Side-chain changes in a nanobody designed against a Nitrosopumilus protein

The target is a Nitrosopumilus output domain-containing protein, possibly just one domain of it. The site is a mostly helical surface mixing hydrophobic, polar and charged side chains.

Target sequence: MSESYDEYRELVAVAVEHALLVMGKLEFHKIQSVLHERYGITTANSLDNPEYLKNILRDYFGNSYQDILDTIYQVIDDKKDVKVIKDFLYVMGT

Starting nanobody: QVQLVESGGGLVQPGRSLRLSCAASGYLFSYAYVAWYRQAPGKQRELVASILSDGSTDYADSVKGRFTISRDNGKNTVYLQMNSLKPEDTAVYYCNVLAGEYWGQGTQVTVSS

Modelled complex:
Amino acid sequence: MSESYDEYRELVAVAVEHALLVMGKLEFHKIQSVLHERYGITTANSLDNPEYLKNILRDYFGNSYQDILDTIYQVIDDKKDVKVIKDFLYVMGT
Amino acid sequence: QVQLVESGGGLVQPGRSLRLSCAASGYLFSYAYVAWYRQAPGKQRELVASILSDGSTDYADSVKGRFTISRDNGKNTVYLQMNSLKPEDTAVYYCNVLAGEYWGQGTQVTVSS
């Protein structure tokens, strides 16, 4: 791979973390807690776990889920066409 | 790959100041939540200060009014200005990004007469 999978994992992790912190520090910490308690992961594992992440975020944020997704799209920007990131975003958006 | 390098630690007398730096590599530093932690011998690592991408900050009660965290996104660097240092501030200081995924090697701060 010309870019390592680790770089894409880092990008997606930062995008998710940023989107949650825009919602609030309490929301960010709550989501981290739920991810850990339910699945043993954190937002750093987002690229590998889009279904788990989507389920928690839709349950917690309801109608505001799209705002989180829009922020994730903004941070990812020109990498949205990279295959592994595109697959992640597809799961998140469906 | 994100790499973090802490610097600025040293031995100082009580009441003096130090400025720590956390230099990061990586193309998304400007969006990152960055935190300083410290760990004294025999104690758990504790959060000291944090800064969001928008510049908003938070501090542990033990350092409020004495420590200031700031960021320079143009240099991919976060700073911790530590004023009025006390012996209780003696610890290894670590910076951290991505919810604990990436840590630096740490920089030793020793406050002693």
């Amino acid at each position: 791979m010309s870019e390592s999978y680790d770089e894409y994992r880092e990008l997606v992790a930062v995008a998710v973390e940023h989107a949650l912190l825009v919602m609030g520090k309490l929301e960010f910490h709550k989501i981290q807690s739920v991810l850990h308690e339910r699945y043993g992961i954190t937002t750093a594992n987002s690229l590998d776990n889009p279904e788990y992440l989507k389920n928690i975020l839709r349950d917690y944020f309801g109608n505001s889920y799209q705002d989180i997704l829009d922020t994730i799209y903004q941070v990812i920007d020109d990498k949205k066409d990279v295959k592994v990131i595109k697959d992640f975003l597809y799961v998140m958006g469906t | 790959q994100v790499q973090l390098v802490e610097s600025g630690g040293g031995l100082v007398q009580p009441g003096r100041s130090l400025r720590l730096s956390c230099a990061a590599s990586g193309y998304l530093f400007s969006y990152a939540y960055v935190a300083w932690y410290r760990q004294a011998p025999g104690k758990q690592r504790e959060l000291v200060a944090s800064i969001l991408s928008d510049g908003s900050t938070d501090y542990a009660d033990s350092v409020k009014g004495r420590f200031t965290i700031s960021r320079d996104n143009g240099k991919n660097t976060v700073y911790l200005q530590m004023n009025s240092l006390k012996p209780e501030d003696t610890a290894v200081y670590y910076c951290n990004v991505l919810a604990g995924e990436y840590w630096g090697q740490g920089t030793q701060v020793t406050v002693s007469s």

Numbering is sequential along each chain, not by an antibody scheme. All structures and binding outcomes here come from computation, and none has been measured.

Initially, the binder's CDR1 lies against the target's Leu11, Val14, Glu17, His18, Leu21 and Val75. CDR2 meets target His18 and Leu21, and CDR3 meets Glu10, Ala13, Val14, Glu17 and Ala44. Each round makes replacements in the reference, the best binder so far, and is compared with it.

Round 1, p.Tyr27Arg, is predicted to weaken binding. The CDR1 tyrosine rests on target Leu11 and hydrogen bonds to the backbone of Glu7. A charged, flexible arginine may cover leucine poorly, but the variant cannot be placed reliably, so its contacts are unknown.

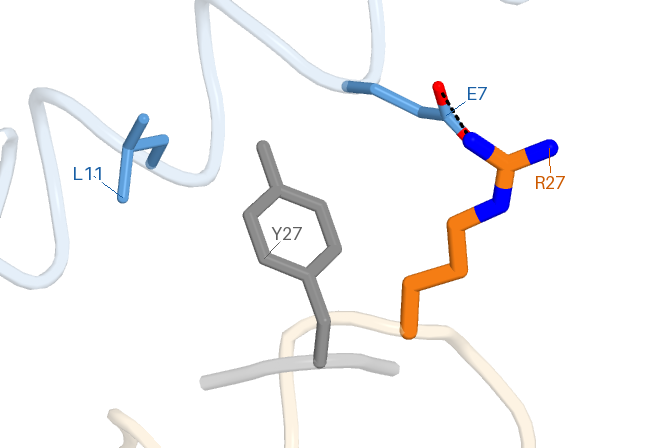
p.Tyr27Arg near target Glu7 and Leu11, with the old side chain gray, the new one orange and target residues blue. In every panel, a dashed line is a polar contact in that particular model; some don't hold up in repeat predictions, and the text doesn't count them.

Round 2 combines p.Tyr27Phe + p.Leu98Gly and scores below the reference. Phenylalanine keeps the ring but lacks tyrosine's hydrogen-bonding hydroxyl. Glycine removes the CDR3 side chain that covers target Glu10, Ala13 and Val14. Either loss could matter, and the pose is uncertain.

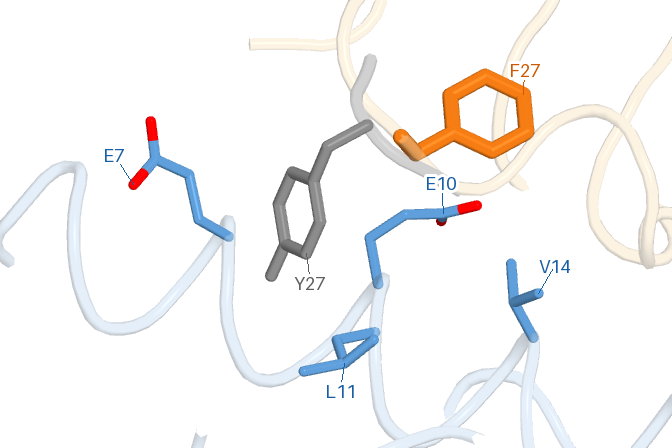
p.Tyr27Phe with target Glu7, Glu10, Leu11 and Val14.

In round 3, p.Leu98Ala alone is expected to reduce affinity. No dependable pose emerges, but a methyl group probably cannot reach across target Ala13 and Val14 as leucine does.

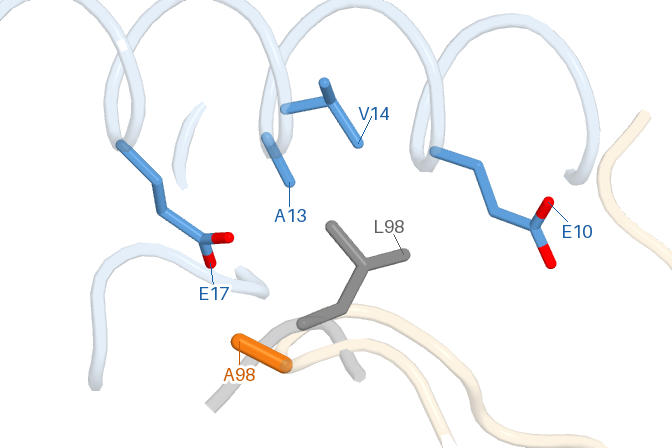
p.Leu98Ala with target Glu10, Ala13, Val14 and Glu17.

Round 4, p.Tyr102Asp, also scores below the reference. This CDR3 tyrosine only grazes target Glu10. Aspartate could bring like charges together, though the binding geometry is unresolved.

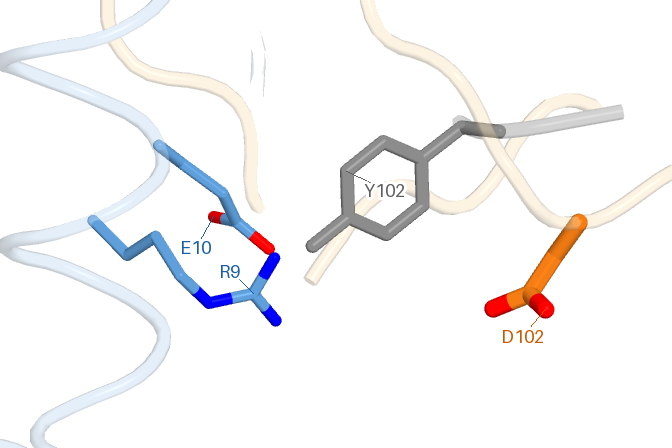
p.Tyr102Asp, laid onto the earlier pose, beside target Arg9 and Glu10.

Round 5 tries p.Tyr102Gln, which is predicted to weaken binding too, again without a trustworthy pose. Glutamine is neutral, so repulsion cannot explain both results. Both lose the aromatic ring, which may matter more than its faint contact suggests.

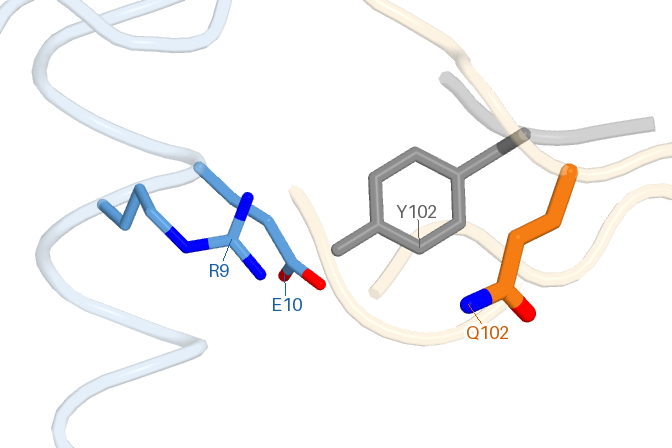
p.Tyr102Gln, laid onto the earlier pose, beside target Arg9 and Glu10.

With p.Thr57Ala, round 6 is expected to enhance affinity greatly, and the variant becomes the reference. Neither side chain at this CDR2 position touches the target consistently, and binder Ala99 actually loses its backbone hydrogen bond to target Glu17. The contacts do not explain the gain.

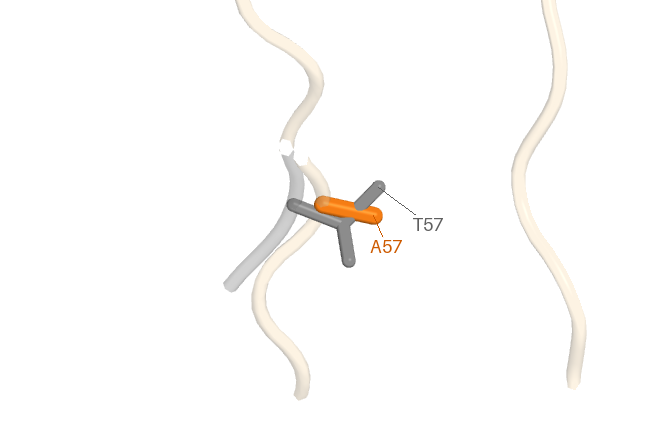
p.Thr57Ala, with no target residue close enough to draw.

Round 7, p.Ala32Leu, is predicted to strengthen binding and is carried forward. In CDR1, alanine just brushes target Val14 and Glu17, whereas leucine sits against Val14. The added hydrophobic contact plausibly outweighs binder Tyr27 easing away from target Leu11.

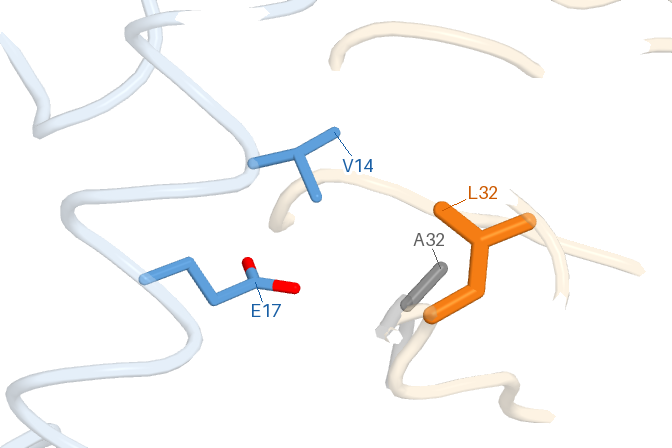
p.Ala32Leu with target Val14 and Glu17.

Round 8 pairs p.Ser53Thr + p.Leu98Tyr and scores far below the reference. Threonine in CDR2 makes fuller contact with target His18 than serine does. Tyrosine, however, trades leucine's fit on target Ala13 and Val14 for glancing contacts with Glu10, Val14 and Glu17. Binder Leu52 also leaves target Leu21 and Lys25, and binder Gln1 leaves Glu10. The ring may be too bulky, but neither replacement is tested alone.

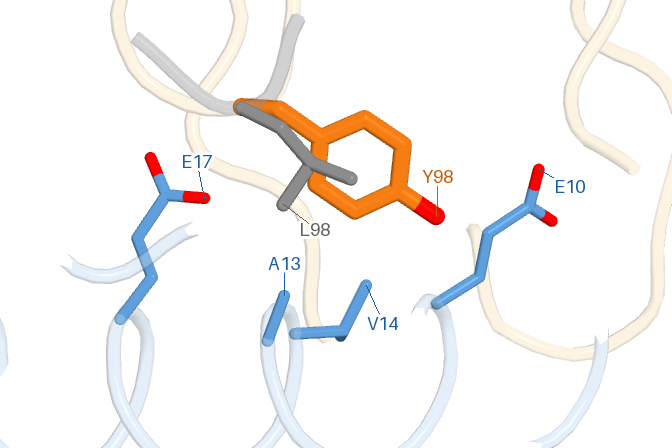
p.Leu98Tyr with target Glu10, Ala13, Val14 and Glu17.

For round 9, p.Tyr33Ser + p.Ser53Glu, the model predicts much weaker binding. Serine removes the CDR1 ring lying on target Leu21, while glutamate adds a charge at a position that skims His18. With the pose in doubt, their effects cannot be separated.

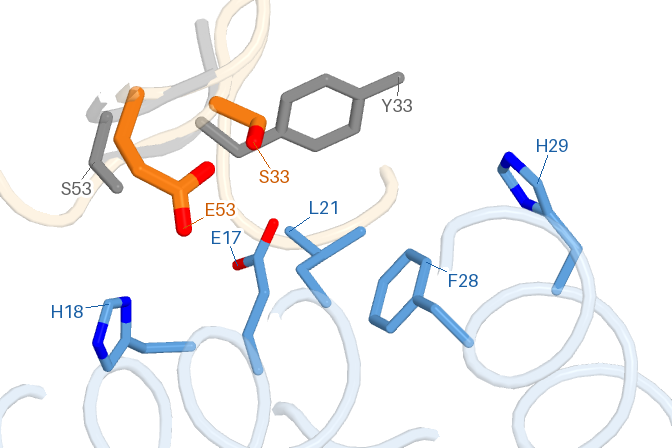
p.Tyr33Ser + p.Ser53Glu with target Glu17, His18, Leu21, Phe28 and His29.

Round 10, p.Tyr33Asn + p.Ala99Pro, is expected to reduce affinity sharply. The ring over target Leu21 goes again. Proline also stiffens CDR3 and removes a backbone NH where alanine lightly touches target Glu17, Phe28 and Gln32. The model finds no convincing placement.

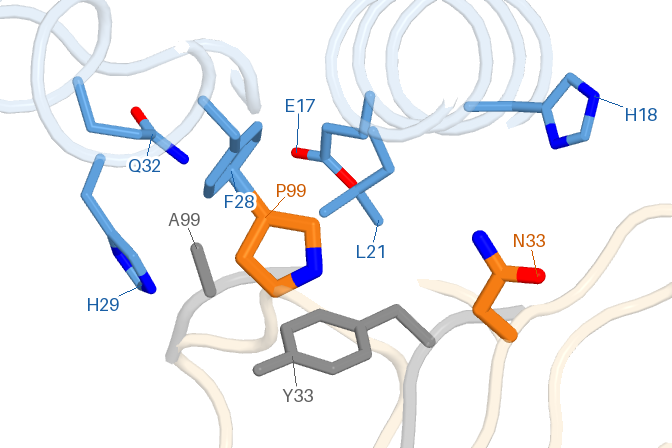
p.Tyr33Asn + p.Ala99Pro with target Glu17, His18, Leu21, Phe28, His29 and Gln32.

Round 11 isolates p.Tyr33Asn, which scores far below the reference by itself, so proline is not needed for a large drop. The pose remains uncertain, but a short polar side chain is presumably a poor cover for target Leu21.

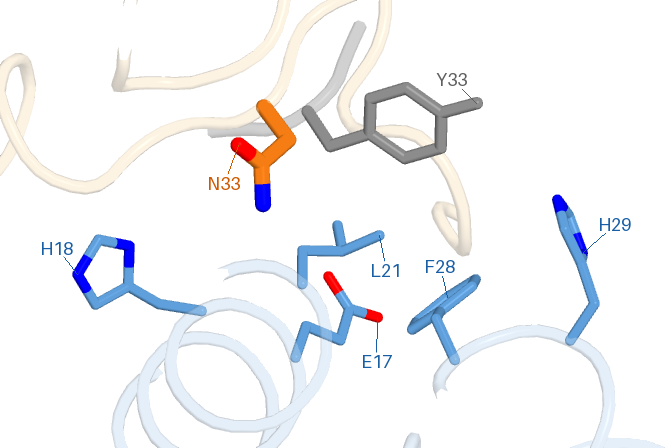
p.Tyr33Asn with target Glu17, His18, Leu21, Phe28 and His29.

In round 12, p.Tyr31Asn is predicted to weaken binding greatly. This CDR1 tyrosine spans target Val14, His18 and Val75, all of which asparagine hardly reaches. Binder Tyr27 regains a hydrogen bond to the backbone of target Glu7, apparently too little to make up for the broad ring.

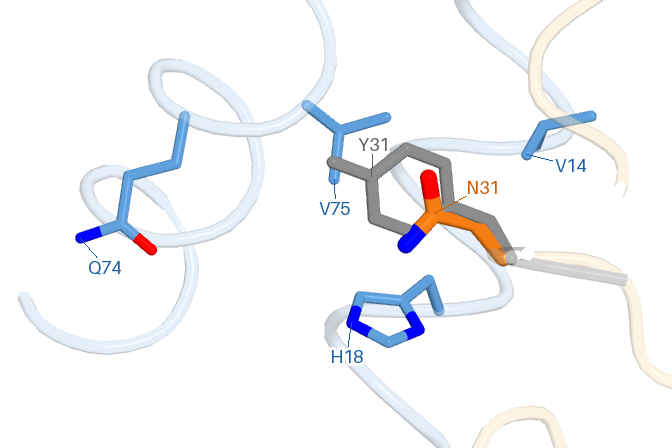
p.Tyr31Asn with target Val14, His18, Gln74 and Val75.

Round 13, p.Glu101Met, is expected to reduce affinity. Both side chains at this CDR3 position lean on Ala44 in a target loop, so the contacts leave the result unexplained. Extra hydrophobicity brings no evident benefit.

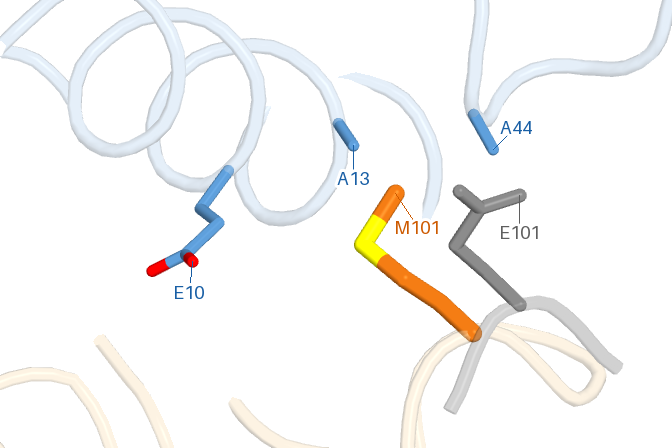
p.Glu101Met with target Glu10, Ala13 and Ala44.

Round 14 tests p.Glu101Gly, and it too scores below the reference. Contact with target Ala44 disappears, although binder Val2 settles against target Glu10 and binder Ala99 recovers its backbone bond to Glu17. Since methionine keeps the Ala44 contact and still loses, something specific to glutamate may be useful.

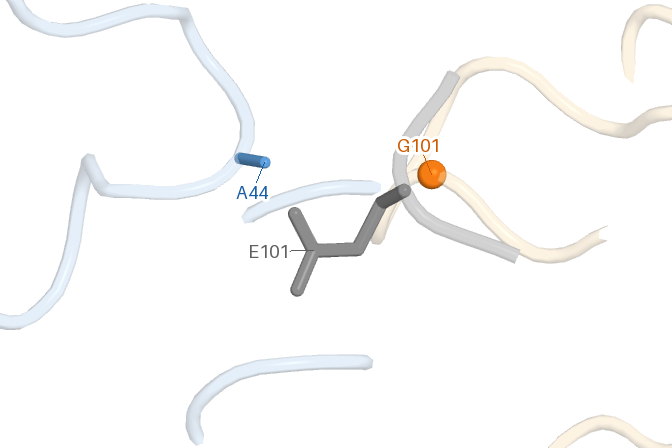
p.Glu101Gly with target Ala44.

Round 15, p.Tyr27Ile + p.Ala99Ser, is predicted to strengthen binding greatly and becomes the reference. Tyrosine by now only skims target Leu11, whereas isoleucine rests on Val14, from which binder Leu28 withdraws. Serine turns alanine's faint contacts into hydrogen bonds with target Glu17 and Gln32, a natural job for a hydroxyl. At target Glu10, binder Val2 swaps its backbone bond for packing, and binder Gln1 lets go. Both replacements make chemical sense, but neither can take the credit alone.

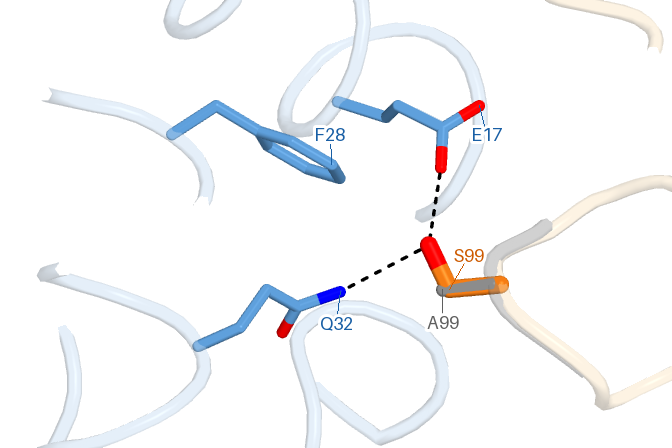
p.Ala99Ser with target Glu17, Phe28 and Gln32.

Round 16 introduces p.Tyr31Arg + p.Leu52Lys and scores far below the reference. Tyrosine lies on target His18 and Val75 and hydrogen bonds to Gln74, while leucine in CDR2 covers Leu21 and Lys25. The variant adopts a different pose. Arginine contacts target Leu11 and Val75, bonds to the backbone of Val75 and Ile76, and forms a salt bridge with Asp78, but lysine merely grazes Gln74. The new polar links apparently do not repay the lost packing.

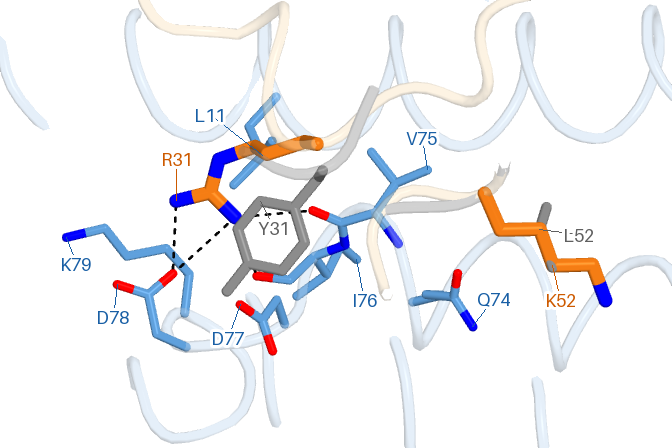
p.Tyr31Arg + p.Leu52Lys, with the old binder laid onto the new pose, near target Leu11 and Gln74 through Lys79.

In round 17, p.Tyr33Glu is expected to reduce affinity substantially. Glutamate forms a salt bridge with target Lys25 but gives up the ring's contact with Glu17 and Leu21. Binder Ser99 loses its bond to target Gln32, while binder Leu32 and Leu98 gain contact with target Val14 and Glu17, respectively. As with serine and asparagine, the likely cost is uncovering Leu21.

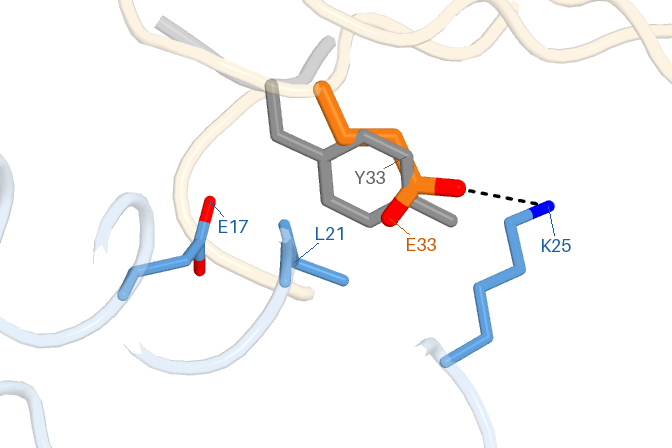
p.Tyr33Glu with target Glu17, Leu21 and Lys25.

Round 18, p.Leu28Ile, scores about level with the reference, which stays. The CDR1 leucine brushes target Leu11, Val14 and Val75, and isoleucine sits more firmly on Val14. These similar side chains seem interchangeable here.

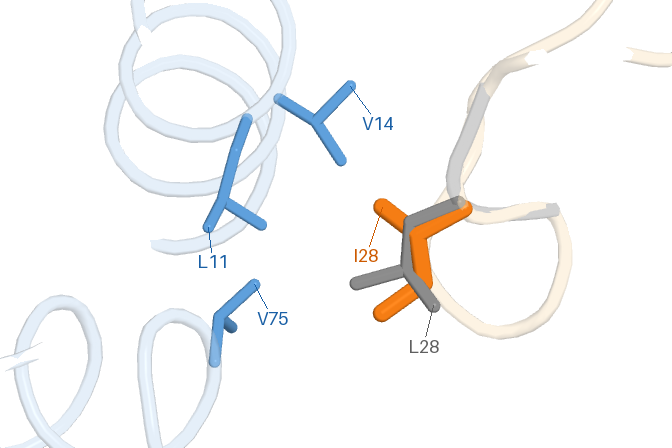
p.Leu28Ile with target Leu11, Val14 and Val75.

Round 19, p.Ile27Tyr + p.Leu52Ala, is predicted to weaken binding markedly. The restored tyrosine leaves target Val14 for light contact with Glu7 and Leu11, and alanine falls short of Leu21 and Lys25. Binder Gln1, Val2 and Leu28 revert to their contacts from before round 15. Two hydrophobic contacts go together, so the cost of each is unknown.

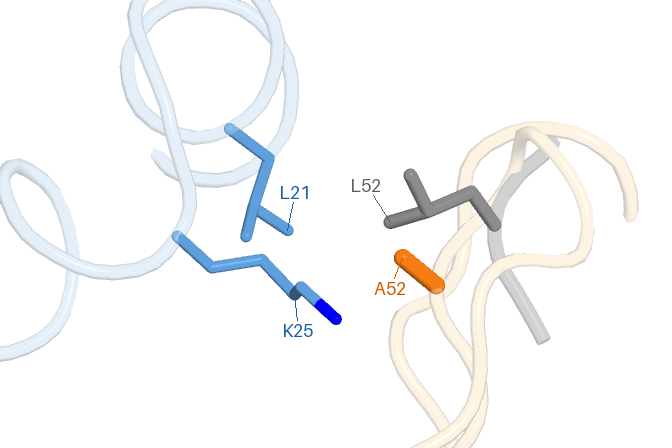
p.Leu52Ala with target Leu21 and Lys25.

The best design overall is the one from round 15, carrying p.Tyr27Ile + p.Ala32Leu + p.Thr57Ala + p.Ala99Ser. It scores far above the start, and its predicted interface is confident.

Final nanobody: QVQLVESGGGLVQPGRSLRLSCAASGILFSYLYVAWYRQAPGKQRELVASILSDGSADYADSVKGRFTISRDNGKNTVYLQMNSLKPEDTAVYYCNVLSGEYWGQGTQVTVSS

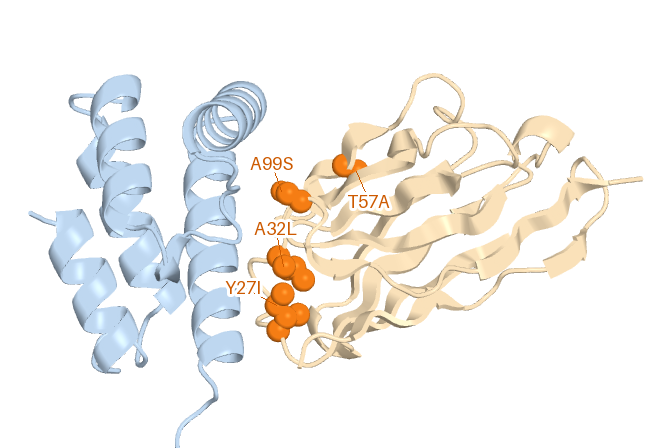
The final complex, with the target pale blue, the binder pale orange and the changed side chains as orange spheres.

For this target, the predictions favor tyrosines at binder positions 31 and 33, the first against target His18, Gln74 and Val75, the second against Glu17 and Leu21. They favor aliphatic side chains around target Ala13 and Val14, from Leu98, Leu32 and probably Ile27. Binder Leu52 over target Leu21 and Lys25 also looks worth keeping, though it is only changed in pairs.

Among polar contacts, the favored design has binder Ser99 bonding to target Glu17 and Gln32, Tyr102 bonding to Glu10, and an untested salt bridge from Asp58 to Lys25. Binder Glu101 beside target Ala44, and Ala57 away from the interface, are preferred for unclear reasons. The predictions argue against shrinking Leu98, swapping interface tyrosines for small polar residues, and trading broad packing for a salt bridge.